# Mutational analysis of a nanobody designed against an Eikenella gp18 domain protein

The target was the cyanophage baseplate Pam3 plug gp18 domain-containing protein from Eikenella.

Target sequence: MEAVKIPFSDQNDFVVEAELDEMTCFLHLAWNDDEAMWTLSLENAENDVILSGIRLVSDWPLLGRFRHLAVPKGELVAVSLDGQPIGRQSFADGSAELVYLPAQTT

Starting nanobody, numbered sequentially along the chain: EVQLVESGGGLVQPGGSLTLSCAASGFTIDDSKTAWYRQAPGKKRELVAGILFEVYEYYMDSVKGRFTISRDNAKNSVYLQMNSLRAEDTAVYYCAAKTRRRIEEDYWGQGTLVTVSS

Co-folded model of the target and the binder:
């Protein structure tokens, strides 16, 4: 299963609908000016909140510590393509990507 | 104390091969994120390949099929096998890691120079 790139909007606050390992999810992305970082909230198809306001730390498993919750089985990673901290424009200018790595089934 | 020490850089002809090594201390490589980056003179640093814990390996498109990232948990080391080298691959190569103790910033090695030239 190939990695899935999550599209980013050039807005401070937006929602992306994505199917992650057969689970329809709404990803809420918000830029926090005071902390200078993006945050992620995750909802299921019924709009139940699963994760609220987790820090979008680069190059680290974002879902791994939440396996006790109803998160998708794979992994979500904010990949820094230049090794720099992820800033407000990093996804828009292509220096970072938010990527879903599907669960390995074989 | 976390340390990353790269080795294996050098001068190689186009089409040649080279293996870079990154020896880690102060943490266990299998419980981490480790990646290789490179930076050519006058260019931005760019991701080459990464290993996320024990499951996910990823590569930049220009090196897929030519470079292979791997690790040896017994030696606590990460490797980058570089085949079919091109002049464009000339750069300083850096090993970087994140550990459970510090996820906000990478630890970085000092870099090892790879020069691909006739």
């Amino acid at each position: 299963m190939e990695a899935v790139k999550i599209p980013f909007s050039d807005q401070n606050d937006f929602v992306v609908e994505a199917e992650l390992d057969e689970m329809t999810c709404f990803l809420h992305l918000a830029w926090n000016d005071d902390e200078a970082m993006w945050t992620l909230s995750l909802e299921n198809a019924e709009n139940d909140v699963i994760l609220s306001g987790i820090r979008l730390v680069s190059d680290w498993p974002l879902l791994g510590r939440f396996r006790h919750l109803a998160v998708p089985k794979g992994e979500l990673v904010a990949v820094s393509l230049d090794g720099q901290p992820i800033g407000r424009q990093s996804f828009a200018d292509g220096s970072a990507e938010l990527v879903y790595l599907p669960a390995q089934t074989t | 104390e976390v340390q990353l020490v790269e080795s294996g850089g050098g001068l190689v002809q186009p089409g040649g091969s080279l293996t870079l090594s990154c020896a880690a201390s102060g943490f266990t490589i299998d419980d981490s994120k480790t990646a290789w980056y490179r930076q050519a003179p006058g260019k931005k640093r760019e991701l080459v390949a990464g290993i996320l814990f024990e499951v996910y390996e990823y590569y930049m498109d220009s090196v897929k099929g030519r470079f292979t990232i791997s690790r040896d948990n017994a030696k606590n080391s990460v490797y980058l096998q570089m085949n079919s080298l091109r002049a464009e691959d000339t750069a300083v190569y850096y090993c970087a890691a994140k550990t459970r103790r510090r996820i906000e910033e990478d630890y970085w090695g000092q870099g090892t120079l790879v020069t691909v030239s006739s």

All structures and effects on binding were computed, and are presumably reasonable estimates rather than measurements.

## The contacts of CDR2 and CDR3

Round 1 introduced Leu52Arg + Ile103Met into the binder, and the modelled interface deteriorated. In CDR2, Leu52 had rested against target Pro61, whereas arginine only grazed target Met1. In CDR3, methionine kept the isoleucine's contact with target Trp60 but not with target Val57. Lost nonpolar packing may have outweighed a new hydrogen bond from binder Lys98 to target Ser58, although neither mutation was isolated. The starting design remained the current lead.

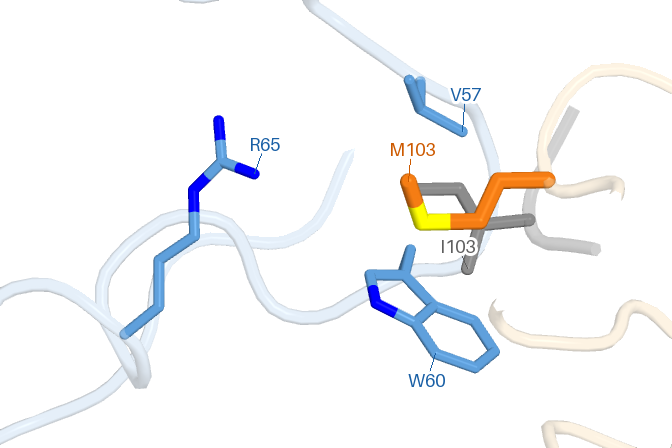
Ile103Met is shown with the old side chain in gray, the new one in orange, and target Val57, Trp60 and Arg65 in blue. The close-ups each come from a single predicted structure, whose polar contacts are dashed; the text goes by what most predictions agree on, which may be fewer bonds.

In round 2, Thr99Ser + Ile103Leu was inferior by the score and was dropped. Leucine likewise reached target Trp60 but not Val57, while serine, also in CDR3, lost the threonine's faint contact with that tryptophan. Both mutations were chemically conservative, and either could have been responsible.

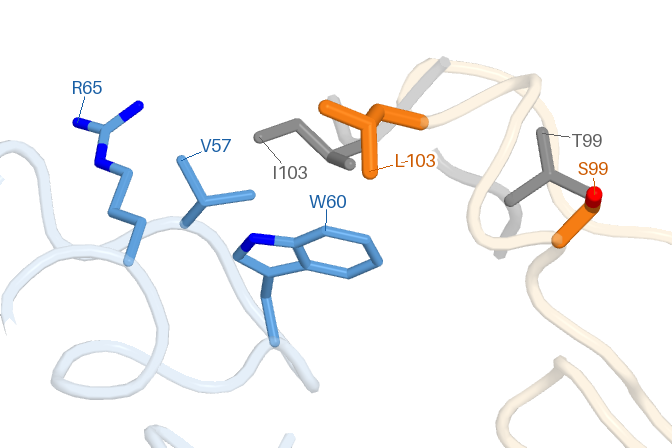
Ile103Leu and Thr99Ser are shown beside target Val57, Trp60 and Arg65.

Tyr56Thr + Ile103Gln, in round 3, scored about level with the current lead and did not replace it. Threonine preserved the CDR2 tyrosine's contact with target Leu101. Glutamine touched target Trp60 but not Val57, and binder Lys98 lost its packing against target Asp59. Losing target Val57 was therefore unlikely to explain the earlier setbacks by itself.

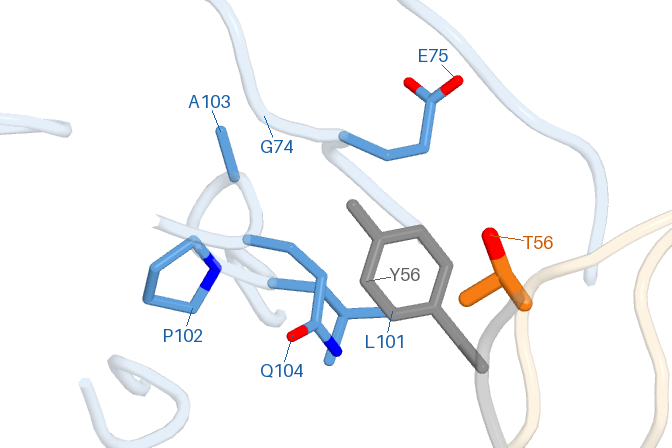
Tyr56Thr is shown near target Gly74, Glu75, Leu101 and Pro102.

Round 4 tested Lys98Asp + Thr99Ser, and the modelled interface deteriorated sharply. Lys98, in CDR3, had lain against target Asp59 and Trp60, but the variant could not be placed reliably on the target, so its contacts were unknown. A carboxylate near target Asp59 plausibly caused repulsion, although the serine may also have contributed. The pair was discarded.

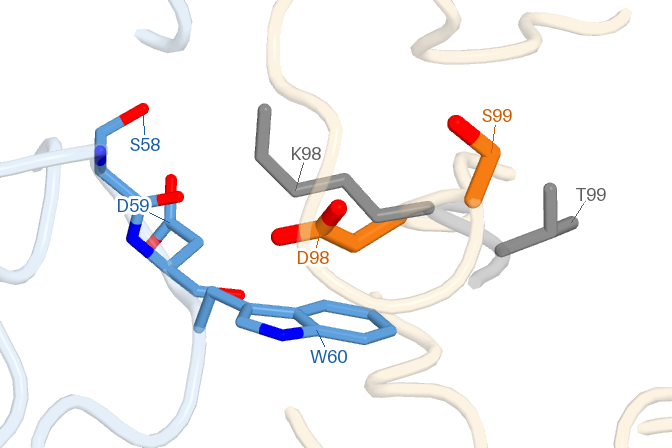
Lys98Asp + Thr99Ser is laid onto the earlier design's pose, beside target Ser58, Asp59 and Trp60.

With Tyr56Arg in round 5, the modelled interface was essentially unchanged, and the current lead stood. Arginine still met target Leu101, perhaps through its aliphatic stem, and binder Met60 gained a contact with target Leu81. Position 56 did not appear to need an aromatic ring in this design.

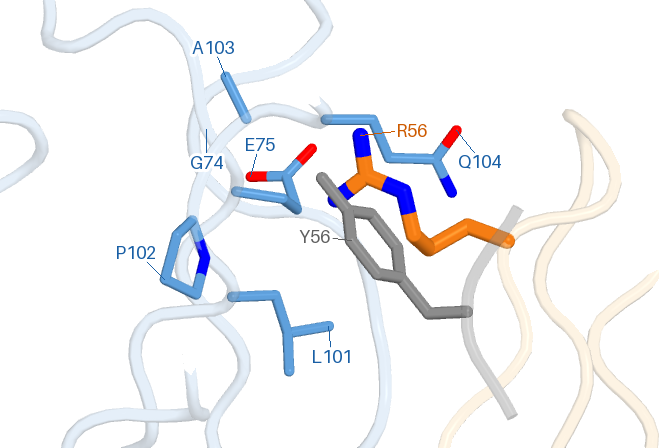
Tyr56Arg is shown with target Gly74, Glu75, Leu101 and Pro102.

## The charged side chains of CDR3

In round 6, Glu104Asp made little difference to the score and was not kept. The glutamate had formed a salt bridge with target Arg55, while the shorter aspartate found no consistent partner. That ion pair apparently contributed little, as is common where water competes for charged groups.

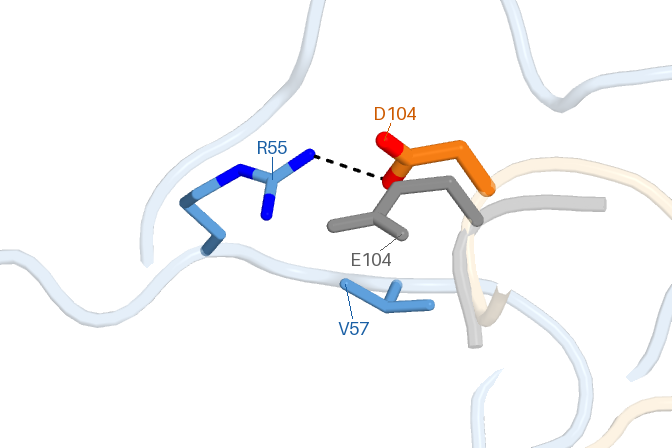
Glu104Asp is shown beside target Arg55 and Val57.

Lys98Trp, tested alone in round 7, was inferior by the score. The lysine's contacts with target Asp59 and Trp60 gave way to an uncertain binding orientation. A rigid, uncharged indole was probably a poor substitute for a flexible cation beside an acidic residue, and the lysine was retained.

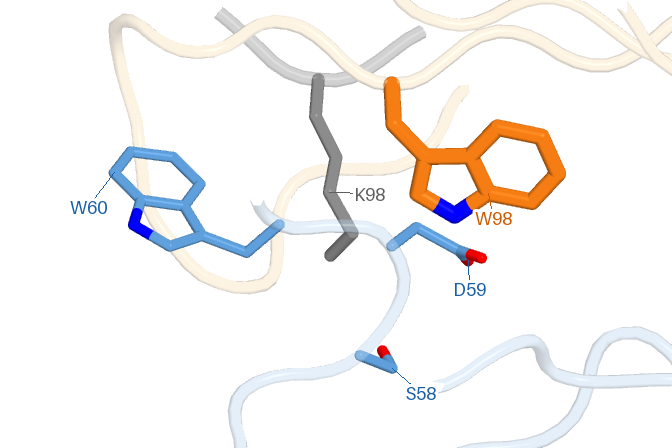
Lys98Trp is shown with target Ser58, Asp59 and Trp60.

Round 8 tried Lys98Leu, and the modelled interface deteriorated, leaving the starting design as the current lead. Again no dependable arrangement of the complex emerged. Acidic, aromatic and aliphatic replacements had all shared this result, suggesting that the site beside target Asp59 and Trp60 favored lysine's combination of a slender chain and a positive tip.

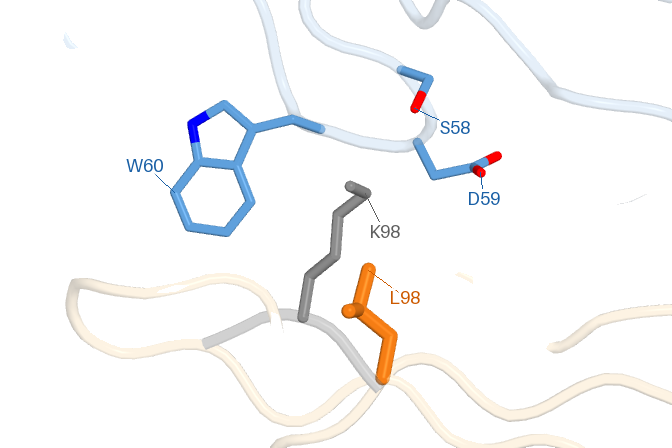
Lys98Leu is shown with target Ser58, Asp59 and Trp60.

## The face formed by CDR1 and CDR2

Round 9 introduced Lys33Tyr + Glu54Asp, and the modelled interface improved. In CDR1, Lys33 had formed a salt bridge with target Asp59. Tyrosine gave up that pairing but still lay against the aspartate and also reached target Trp60. Binder position 54 had no persistent contact before or after. Aromatic packing was thus the likelier explanation, though it was not tested separately. Both mutations entered the current lead.

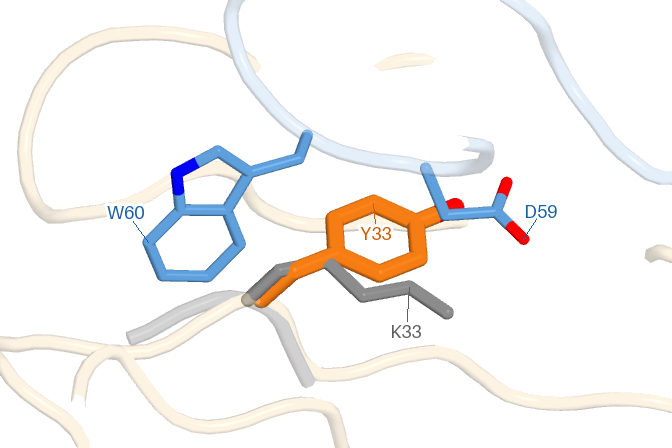
Lys33Tyr is shown beside target Asp59 and Trp60.

Val55Tyr + Tyr56Phe, in round 10, was comparable by the score and was set aside. Neither valine nor tyrosine at position 55 engaged the target steadily. Phenylalanine, lacking the hydroxyl of Tyr56, kept the contact with target Leu101 and lost one with target Glu75 at no evident cost.

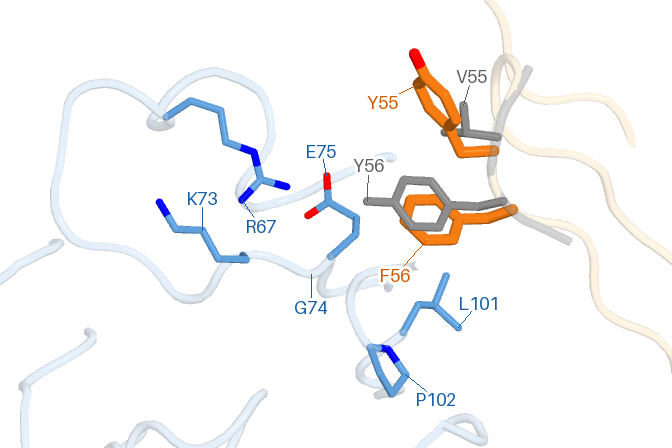
Tyr56Phe and Val55Tyr are shown near target Arg67, Lys73, Glu75 and Leu101.

In round 11, Glu57Leu was superior by the score and was carried forward. The CDR2 glutamate had lacked a stable partner, whereas leucine settled against Val77, Val79 and Leu101 on the target's strands. Binder Leu52 also gained a contact with target Trp60, and binder Tyr58 with target Leu81. This single mutation probably helped by covering a hydrophobic patch ill suited to a carboxylate.

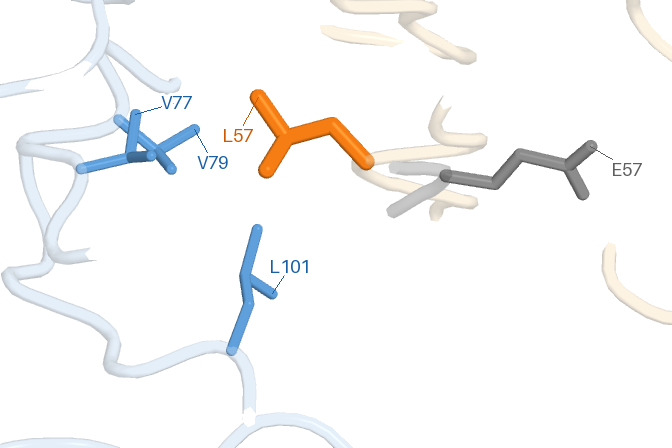
Glu57Leu is shown with target Val77, Val79 and Leu101.

## Around target Trp60 and Pro61

Ile103Pro + Asp106Thr, in round 12, improved the modelled interface and became part of the current lead. Proline kept contact with target Trp60 while releasing Val57. Binder Asp106 had sat near the like charge of target Asp59, and the neutral threonine made no lasting contact. Binder Lys98 exchanged its packing against target Asp59 for hydrogen bonding to target Ser58, including its backbone. Relief of repulsion was a plausible cause, but the two CDR3 mutations were not separated here.

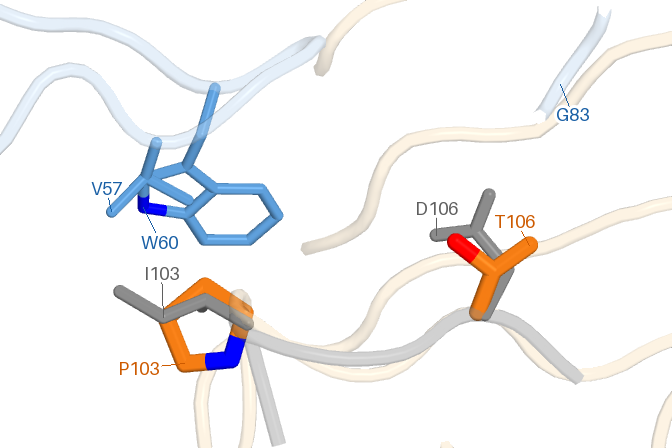
Ile103Pro + Asp106Thr is shown with target Val57, Trp60 and Gly83.

Round 13 combined Phe53Ala + Glu104Asp, which proved inferior by the score and was rejected. The CDR2 phenylalanine had covered target Trp60 and Pro61, but alanine only brushed the proline, and the shorter acid at position 104 nearly lost contact with target Val57. Binder Leu57 also withdrew from target Val79 and Leu101. Renewed contacts of binder Tyr56 with target Leu101 and binder Lys98 with target Asp59 apparently did not compensate.

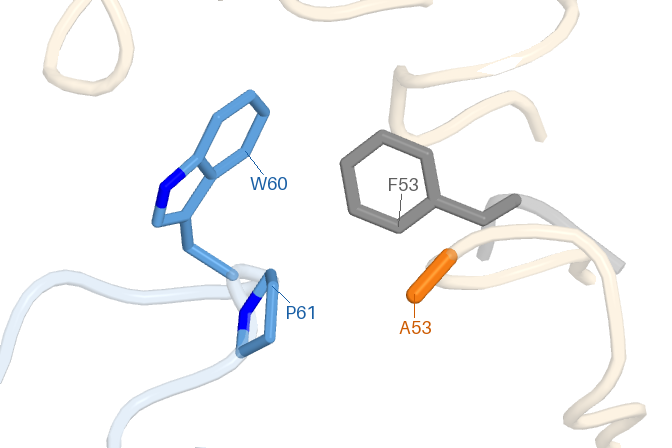
Phe53Ala is shown beside target Trp60 and Pro61.

With Asp30Ser + Phe53Ala in round 14, the modelled interface deteriorated, and the current lead was kept. Position 30, in CDR1, had no regular target contact in either form, and Ala53 held neither target Trp60 nor Pro61. Binder Tyr56, Leu57 and Lys98 changed contacts as in round 13, and binder Leu52 lost target Val77. The shared pattern suggested that removing the ring unsettled CDR2 packing in these two variants.

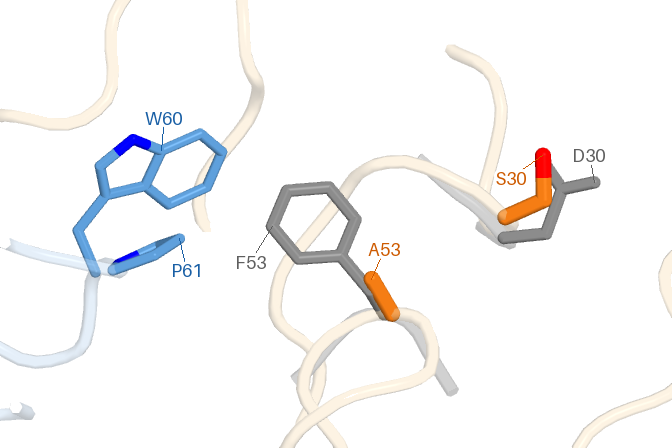
Phe53Ala and Asp30Ser are shown with target Trp60 and Pro61.

Round 15 tested Tyr33Phe + Pro103Ile, which left the score about where it was and was not adopted. Phenylalanine retained target Asp59 but lost Trp60, while the restored isoleucine regained target Val57. Unless these effects cancelled, proline was dispensable, which pointed tentatively to Asp106Thr as the useful change in round 12.

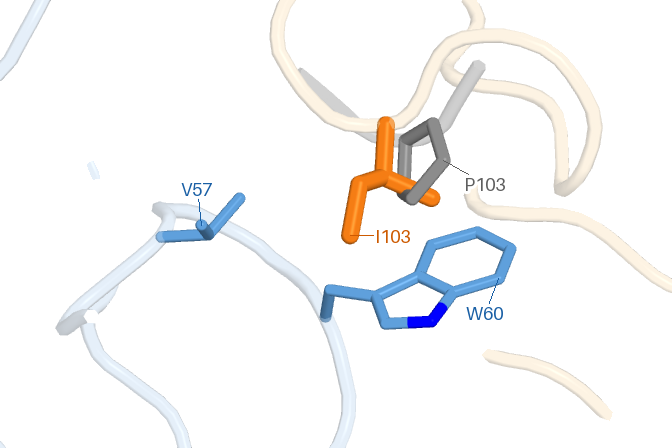
Pro103Ile is shown beside target Val57 and Trp60.

In round 16, Phe53Ala + Val55Gly was superior by the score and became the current lead. This time alanine maintained the contacts with target Trp60 and Pro61, while glycine gave up the valine's marginal contact with target Leu101. Binder Asp54 came against target Pro61 and Glu75, despite the latter's like charge. Binder Leu52 left target Trp60 and Pro61, and framework Tyr37 lost its hydrogen bond to the backbone of target Ser80. Given rounds 13 and 14, glycine's backbone freedom may have let CDR2 settle close enough for a methyl group to suffice, although Val55Gly was not tested alone.

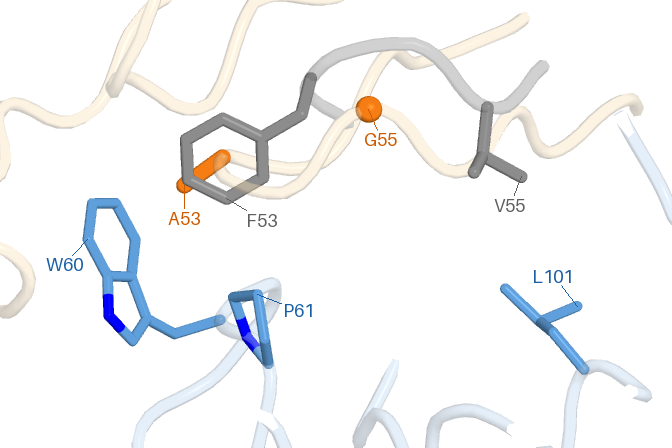
Phe53Ala + Val55Gly is shown with target Trp60, Pro61 and Leu101.

## Around target Glu75 and Leu101

Round 17 introduced Tyr33Ile + Tyr56Val, and the modelled interface deteriorated severely. Isoleucine still touched target Asp59 and Trp60, but where Tyr56 had spanned target Gly74, Glu75 and Leu101, valine scarcely reached the leucine. Binder Asp54 lost its packing with target Pro61 and Glu75, and binder Tyr58 with target Val99. Binder Tyr37 and Arg45 gained hydrogen bonds to the target backbone, and binder Lys98 a salt bridge with target Asp59, without rescuing the variant. Position 56, tolerant earlier, may have mattered more in the altered loop, or position 33 may have been poorly served by a branched aliphatic residue. Both tyrosines were retained.

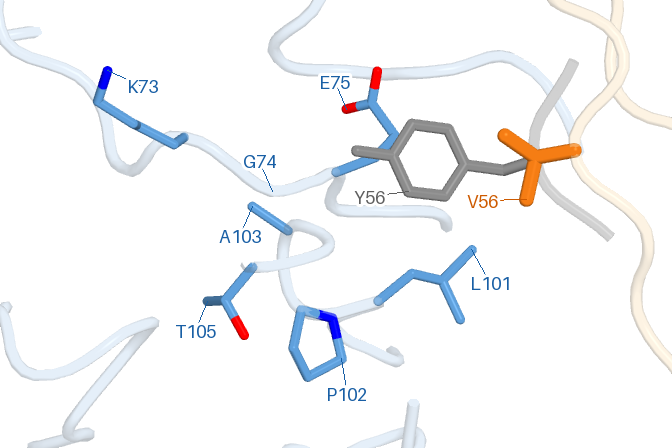
Tyr56Val is shown near target Lys73, Gly74, Glu75 and Leu101.

Leu52Trp, in round 18, was neither clearly superior nor inferior by the score, so the current lead stayed. Leucine had touched target Val77, and tryptophan added target Pro61, Val79 and Leu101 and a hydrogen bond to the backbone of target Asp59. Binder Tyr37 regained its bond to target Ser80, and binder Tyr58 reached target Ala3. However, binder Ala53 lost target Trp60 and Pro61, and binder Asp54 also left that proline. The bulky ring seemed to gain its contacts at its neighbors' expense.

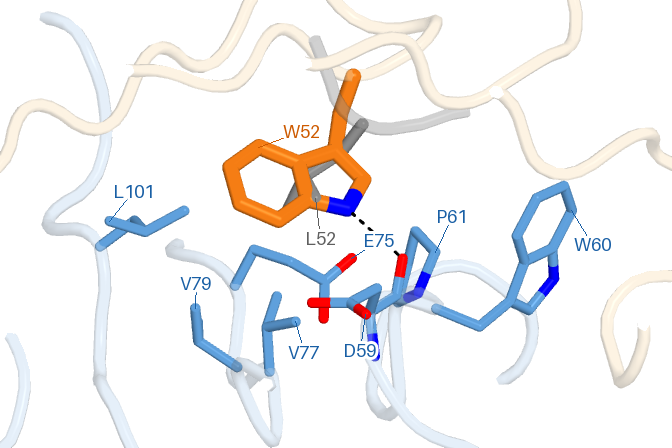
Leu52Trp is shown with target Asp59, Pro61, Val77, Val79 and Leu101.

## The interface as a whole

The best design was that of round 16, which was far superior to the start by the score and had a confidently predicted interface. It carried Lys33Tyr + Phe53Ala + Glu54Asp + Val55Gly + Glu57Leu + Ile103Pro + Asp106Thr.

Final sequence: EVQLVESGGGLVQPGGSLTLSCAASGFTIDDSYTAWYRQAPGKKRELVAGILADGYLYYMDSVKGRFTISRDNAKNSVYLQMNSLRAEDTAVYYCAAKTRRRPEETYWGQGTLVTVSS

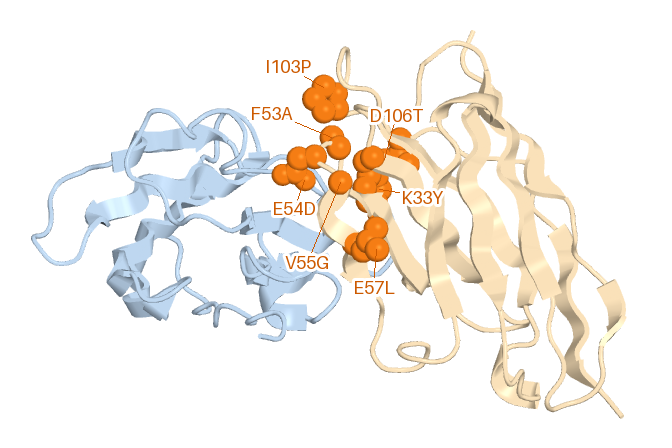
The final complex is shown with the target in pale blue, the binder in pale orange, and side chains that differ from the start as orange spheres.

The predictions favored a binder that surrounded target Trp60, here with Tyr33, Ala53, Lys98, Arg100 and Pro103. The clearest preference was for lysine at binder position 98, which ended up hydrogen-bonded to target Ser58. Designs with an aromatic residue at position 33 fared well, as did those with a neutral residue at 106, while position 103 accepted several side chains. Position 53 appeared to need its ring unless glycine occupied position 55.

On the target's strands, the predictions favored nonpolar and aromatic cover: binder Leu52 on target Val77, binder Tyr56 on target Glu75 and Leu101, and binder Tyr58 on target Val79 and Val99, with a hydrogen bond to target Glu97. Leucine was preferred to glutamate at binder position 57 when introduced, though it was not among the final contacts. Framework Tyr37, Leu47, Met60 and Trp108 met the target loop from Leu81 to Gly83 but were never varied.

The predictions argued against replacing binder Lys98, against exchanging binder Tyr33 and Tyr56 together for smaller branched residues, and probably against acidic side chains near target Asp59. Extra salt bridges or bulk did not reliably raise predicted binding when neighboring packing was lost in exchange.